The target is a DUF2780 domain-containing protein from Campylobacterales.

Target sequence: MRSLTLAALLLLSSNAGAFDFGSMMQNVAPVANAVAPVADEKLLSNPLIKNLTTTLGVTPTQAIGGTAAILNDTKAKMSPADFMALTKQVPQAGTLLAAAPAGMLKLGGVGSQFSFLGMDPSMVTKFSPLVLEYLQSGATPGMDKILSAAFAQ

Starting minibinder: SAAALSGPFNMEAYMILLNARRMIRRELRRLDRAEPSPENREHKEFLENVLEYIEELIEILEMRRRREQQ

Folding the sequences together gives this model.
């Protein structure tokens, strides 16, 4: 058990008294979104980023950051060779992963990373099918099955 | 990245991040004095990662502040 879920953090905050992580993050999250660079203008035109912002109503920073969080999780669930093949077939996957600040990707699991970006952790379930569809649209049929298995975990 | 360093400085954002850093540092000191437990260790580790990210954002804003003062 290496990751701390957002639910566990909220429970700790309510039990800790003076320190209120949730309240602090309400103030920090909008600022982080404003300060965190909107990455390369090419990422703003990426079809997945446009789809996420229009379909889910998230900001471009949230779309890029959330996608990077999911890609980092997916990378951990694939062999290095499979992930390398994915980035060859879908070069923007590597670019989107690299767009996230390294510090953000260390914030526990994907749900915690979404919370830090100012999104409800439940948004992971809304992002995931759109990200999967995007990756599969550029991938070979063999990679489709590998991606489906990684996203099912 | 270079794009991160070219944005405008925002004093309100800067003050919010400084306050968050102070709050996290205080909580980390409290956890250092608390009884060791797997829960406290995991909480401390998570806050250290959050702190690292907040410090990156502060550094970006400080670089923007210096650039705008030239």

Every structure and binding outcome here comes from computation, not from experiment.

The first candidate puts histidine in place of Ile16 and isoleucine in place of Phe46 on the binder. Predicted binding is weaker, so the starting design remains the reference, the best design so far. Ile16 originally touches target Asn27, Val28 and Val31, and Phe46 meets target Phe21 and Leu107. Both hydrophobic patches may suffer, but the candidate cannot be placed reliably.

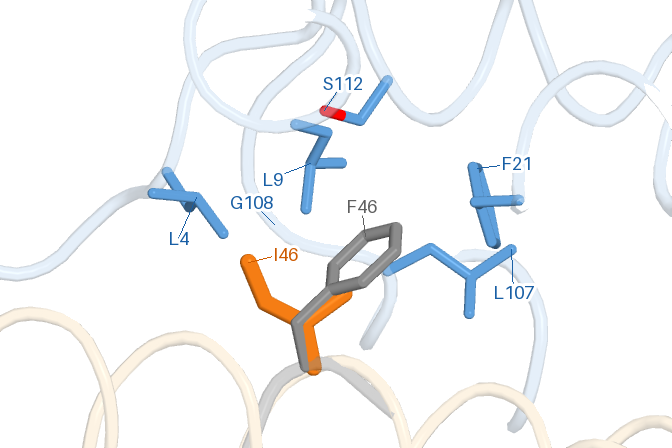
Isoleucine (orange) in place of Phe46 (gray), overlaid on the earlier pose near target Phe21, Leu107 and Ser112 (blue). Only one of the repeated predictions is pictured each time, with dashes for its possible hydrogen bonds; the text counts only contacts that most of the models share.

Next come glutamate in place of Met23, arginine in place of His43 and threonine in place of Val50. Predicted binding is far stronger, and this becomes the reference. Binder position 23 switches from target Met24 to Phe19. Arg43 rests against target Leu12, whereas histidine only grazes Leu4. Thr50 keeps target Phe21 and Phe116 while trading Leu107 for Met25. No single substitution can claim the gain.

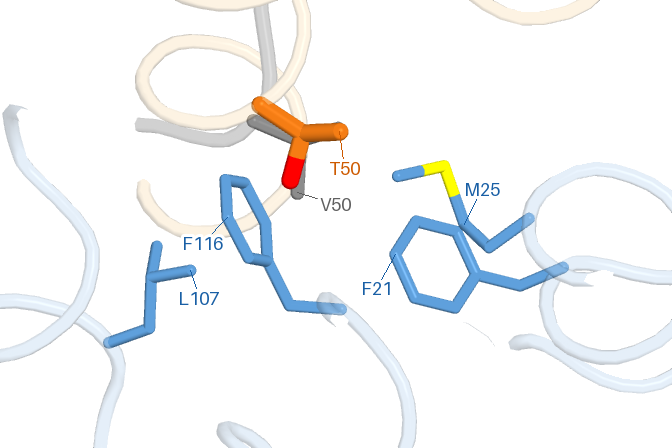
Threonine in place of Val50, with target Phe21, Met25, Leu107 and Phe116.

With methionine in place of Arg43, the candidate is far less likely to bind, by the model. Methionine still touches target Leu12, but binder Thr50 loses target Met25 and Phe116, and binder Ile54 loses target Val28. Arginine may therefore help seat the rest of the binder's third helix.

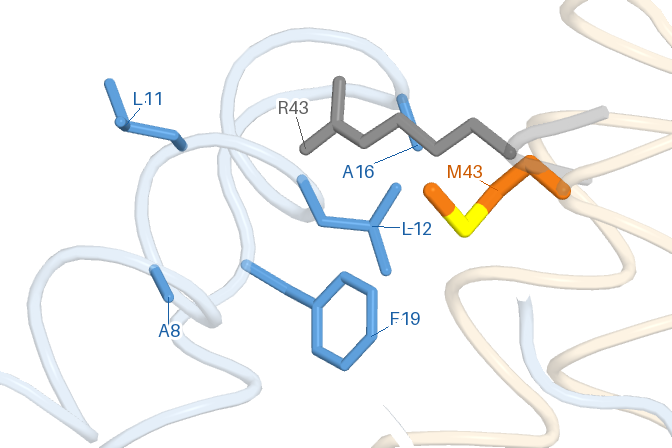
Methionine in place of Arg43, near target Leu11, Leu12 and Phe19.

Glutamine in place of Asn19 leaves predicted binding about the same, and the reference stands. Neither amide makes a lasting target contact, which probably explains the indifference.

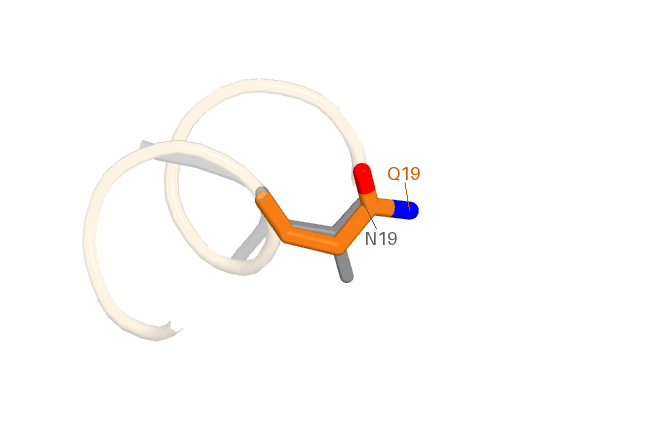
Glutamine in place of Asn19, with no target residue close enough to draw.

Glutamine in place of Ile16, paired with arginine in place of Glu27, makes predicted binding far weaker. In the reference, Ile16 lies against target Asn27 and Val31, and Glu27 against target Phe19. Added polarity or the reversed charge could be responsible, but there is no dependable pose to check.

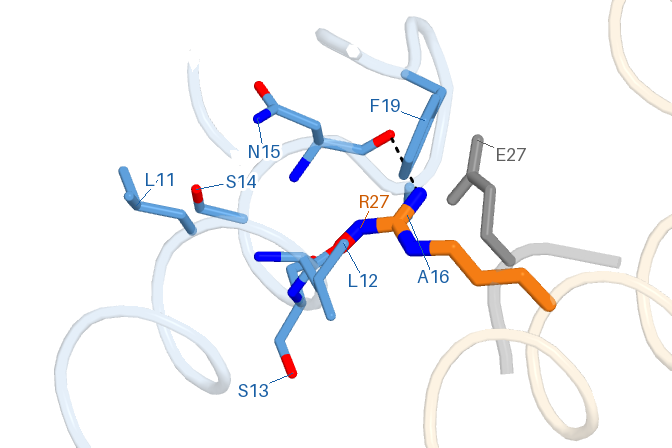
Arginine in place of Glu27, near target Leu12, Asn15 and Phe19.

A candidate with glutamate in place of Ala13 and arginine in place of Glu48 is more likely to bind, by the model, and both substitutions join the reference. Position 13 touches target Val31 before and after, while position 48 has no consistent partner either way. Binder Ile24 picks up target Phe19, but the contacts at the substituted sites do not explain the gain.

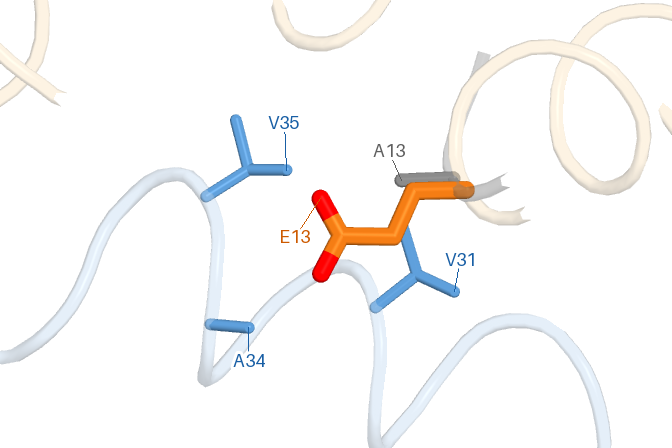
Glutamate in place of Ala13, beside target Val31, Ala34 and Val35.

With valine in place of Glu13 and phenylalanine in place of Leu47, predicted binding is much weaker. Glu13 normally meets target Val31, and Leu47 meets target Phe19 and Phe21. A third ring might crowd that aromatic pair, although the new placement is too uncertain to tell.

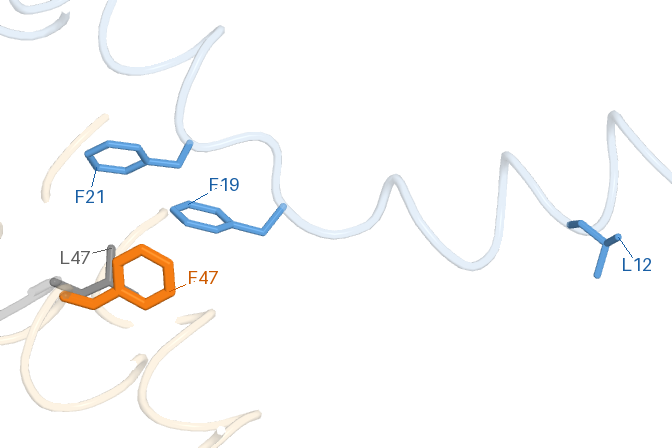
Phenylalanine in place of Leu47, with target Leu12, Phe19 and Phe21.

Phenylalanine in place of Arg43, tyrosine in place of Arg48 and isoleucine in place of Tyr53 together give far weaker predicted binding. Position 43 moves from target Leu11, its partner in the current reference, to Phe19, and position 48 stays out of contact. Position 53 keeps target Phe116 but exchanges Ala32 for Gly103 and Leu107. The cost may lie partly nearby, where binder Leu47 loses target Phe21 and binder Thr50 loses target Met25.

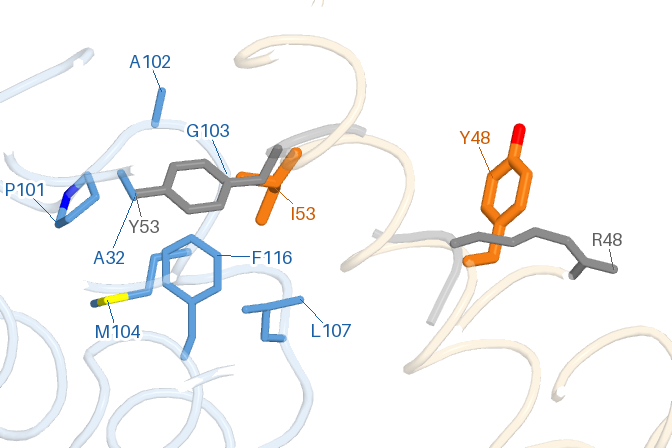
Isoleucine in place of Tyr53 and tyrosine in place of Arg48, with target Ala32, Leu107 and Phe116.

Combining aspartate in place of Glu27 with leucine in place of Thr50 leaves the binder much less likely to bind, by the model. The shorter acid still reaches target Phe19, but binder Glu23 and Ile24 no longer do. Leu50 retains target Met25 and gains Leu107 while giving up Phe21 and Phe116, suggesting that a larger side chain fits poorly against those rings.

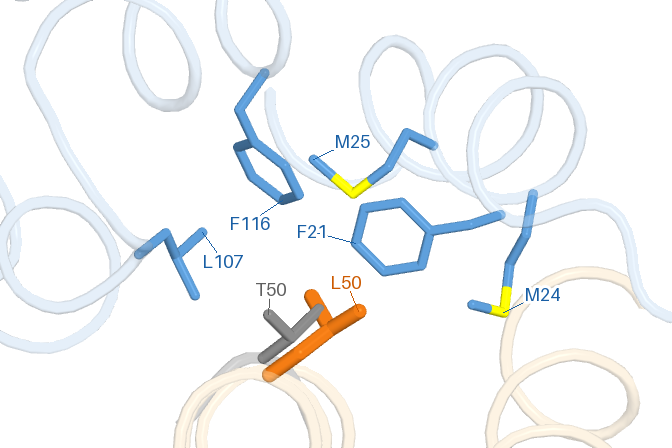
Leucine in place of Thr50, among target Phe21, Met25, Leu107 and Phe116.

Arginine in place of Ala20 plus valine in place of Ile54 greatly weakens predicted binding. Ala20 sits against target Met24, whereas Arg20, in a different pose, hydrogen-bonds to the backbone of target Ala34 and Phe116. Position 54 goes from brushing target Met25 and Val28 to brushing Ser115. Arginine may be too large for the original site, and new hydrogen bonds need not mean a better interface.

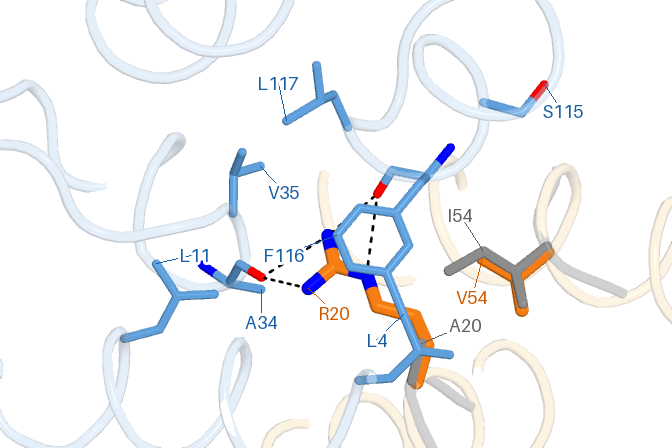
Arginine in place of Ala20 and valine in place of Ile54, with the old binder overlaid on the new pose near target Ala34, Ser115 and Phe116.

Another candidate carries lysine in place of Arg43, methionine in place of Ile54 and phenylalanine in place of Leu61. Its predicted binding is far weaker. Met54 makes fuller contact with target Met25 and Val28, and Phe61 adds target Val31 to Val35. However, Lys43 lets go of target Leu11, and binder Thr50 loses target Met25. Positive charge alone may not be enough at position 43.

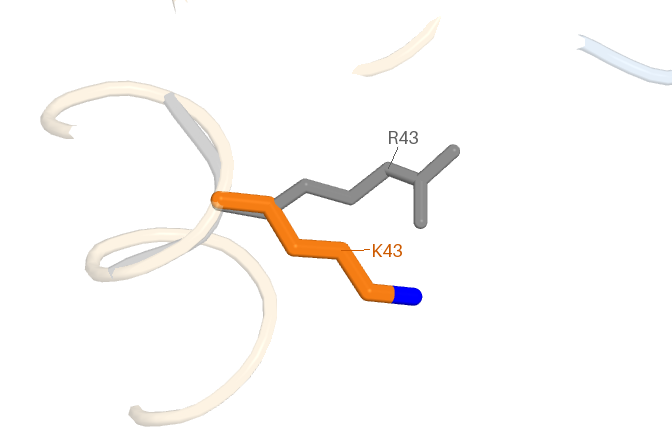
Lysine in place of Arg43, with the old binder overlaid on the new pose and no target residue within drawing range.

With alanine in place of Glu27 and glutamine in place of Glu39, the design is far less likely to bind, by the model. No trustworthy pose emerges. Of the two glutamates, only Glu27 steadily touches the target, at Phe19, so its truncation is the likelier cause.

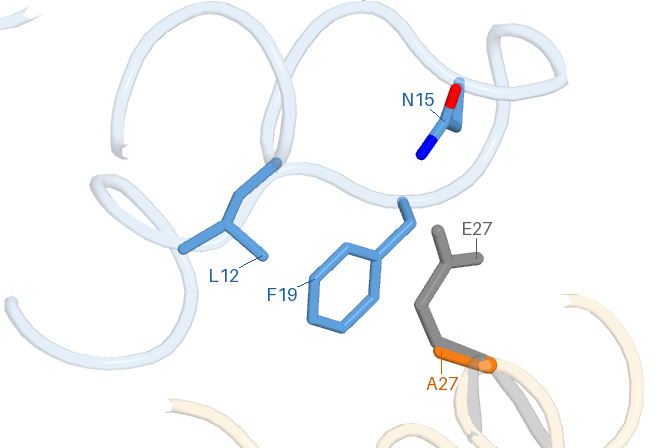
Alanine in place of Glu27, overlaid on the earlier pose near target Leu12, Asn15 and Phe19.

Tryptophan in place of Thr50, on its own, makes predicted binding much weaker. It touches the same target residues, Phe21, Met25 and Phe116, yet the binder shifts, separating its Phe46 from target Ser112 and its Asn49 from target Leu107. The bulky indole seems to need more room than the site offers.

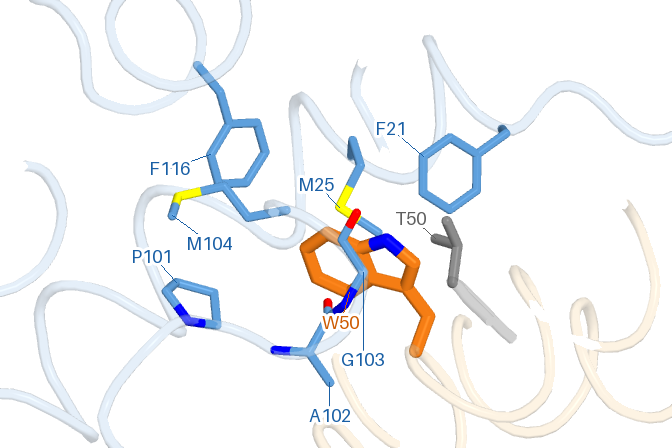
Tryptophan in place of Thr50, with target Phe21, Met25 and Phe116.

For tyrosine in place of Glu27, isoleucine in place of Phe46 and methionine in place of Leu47, predicted binding is far weaker. In a shifted pose, position 27 leaves target Phe19 for Asp20, Phe21 and Met24, and position 47 leaves target Phe19 and Phe21 for Met24. Ile46 only skims target Ser112, where phenylalanine covers Phe21, Leu107 and Ser112. The new contacts apparently cannot replace the old packing around the target's rings.

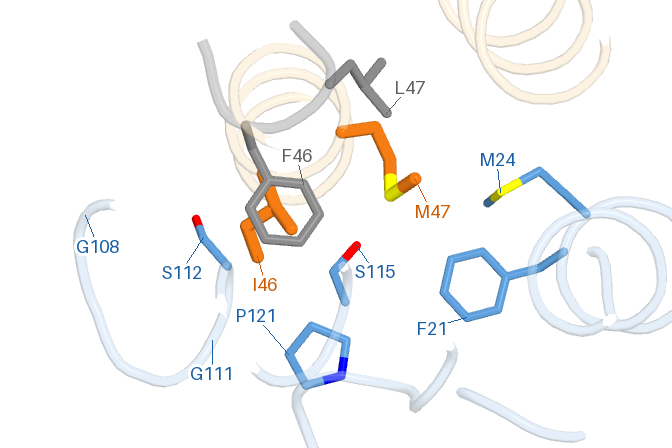
Isoleucine in place of Phe46 and methionine in place of Leu47, near target Phe21, Met24 and Ser112.

Putting tryptophan in place of Leu47 and methionine in place of Leu57 sharply weakens predicted binding. Met57 preserves the contacts with target Ala32 and Val35, while Trp47 trades target Phe19 for Met25. The binder moves, and its Ile24 and Glu27 also lose target Phe19, pointing tentatively to excess bulk at position 47.

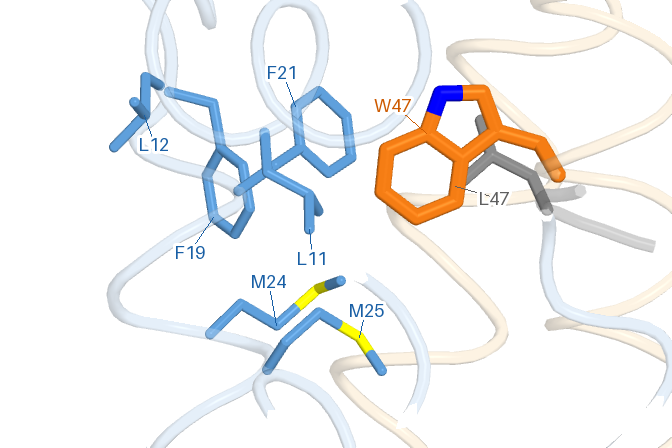
Tryptophan in place of Leu47, beside target Phe19, Phe21 and Met25.

Threonine in place of Arg30 gives a candidate about as likely to bind as the reference, by the model. Neither side chain engages the target consistently, and Arg30 stays.

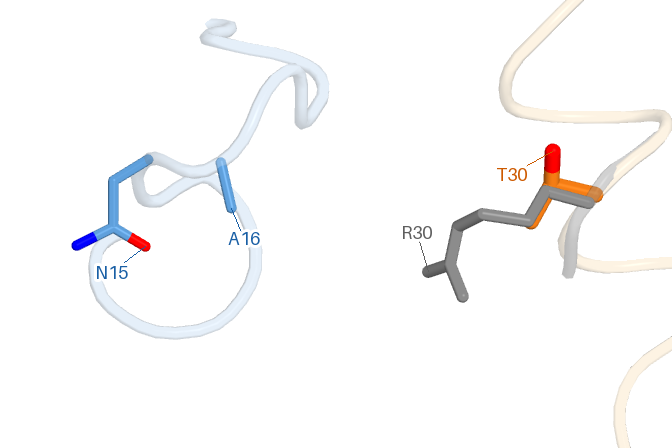
Threonine in place of Arg30, near target Asn15 and Ala16.

With isoleucine in place of Asn49, predicted binding is stronger, and the candidate becomes the reference. Asparagine touches only target Leu107, while isoleucine also reaches Gly103 and Lys106. A branched hydrocarbon plausibly suits the leucine and the nonpolar stretch of the lysine better than an amide does.

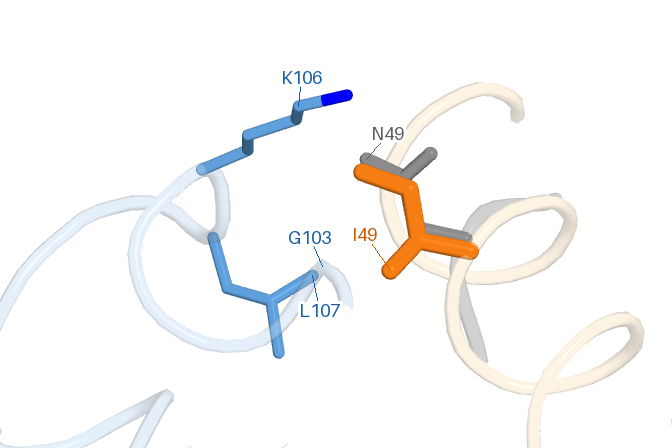
Isoleucine in place of Asn49, with target Gly103, Lys106 and Leu107.

Leucine in place of Ala20, methionine in place of Arg43 and proline in place of Leu47 make the binder far less likely to bind, by the model. Leu20 adds target Val28 to Met24, but Met43 gives up target Leu11 and scarcely reaches Asn15. Pro47 holds target Phe21 without Phe19. Lacking a backbone NH, proline may also distort the third helix.

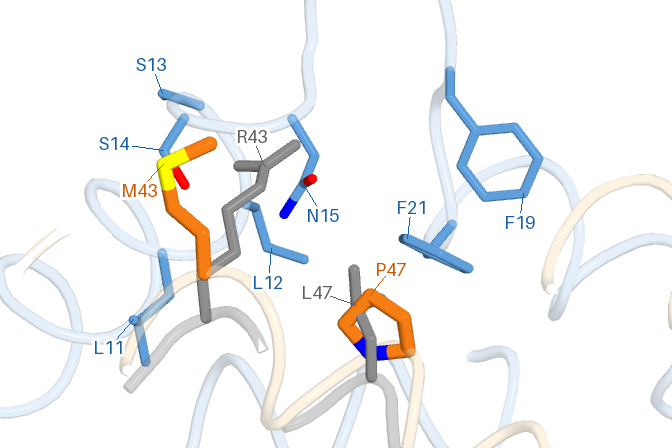
Methionine in place of Arg43 and proline in place of Leu47, near target Leu11, Asn15, Phe19 and Phe21.

The best design overall carries forward Glu13, Glu23, Arg43, Arg48, Ile49 and Thr50. Its interface is confidently modelled, and its predicted binding is far stronger than that of the starting design.

Final sequence: SAAALSGPFNMEEYMILLNARREIRRELRRLDRAEPSPENRERKEFLRITLEYIEELIEILEMRRRREQQ

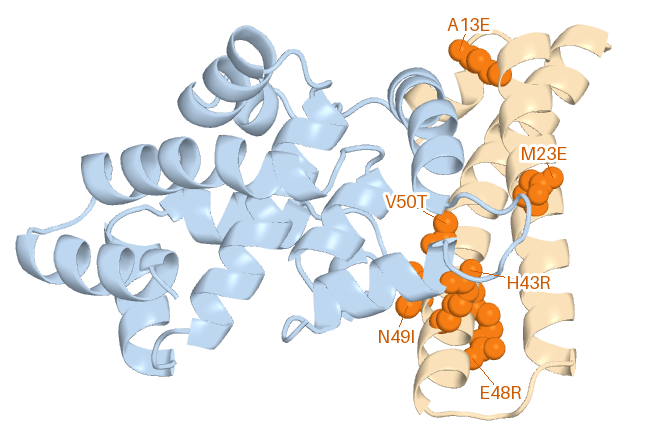
The final complex, with the target pale blue, the binder pale orange and side chains that differ from the start as orange spheres.

The predictions favor two binder helices covering a largely hydrophobic target surface. On the second helix, nonpolar Ile16 and Leu17 meet target Val31, small Ala20 and aliphatic Ile24 meet target Met24, and Glu23 and Glu27 lie against target Phe19. On the third, aromatic Phe46, medium-sized Leu47 and compact Thr50 gather around target Phe21, with Thr50 and Tyr53 reaching target Phe116. Binder Leu57, Ile60 and Leu61 cover target Val35, whose backbone hydrogen-bonds to binder Arg64.

Single substitutions give the clearest predicted preferences: arginine over methionine at binder position 43, isoleucine over asparagine at 49, and threonine over tryptophan at 50. Combined substitutions argue, less directly, against polar residues at 16, arginine at 20, large rings or proline at 47, and replacing Glu27 or Phe46. Positions 19 and 30 tolerate the changes tried. Above all, the predictions favor added hydrophobic contact only where it leaves the surrounding packing intact.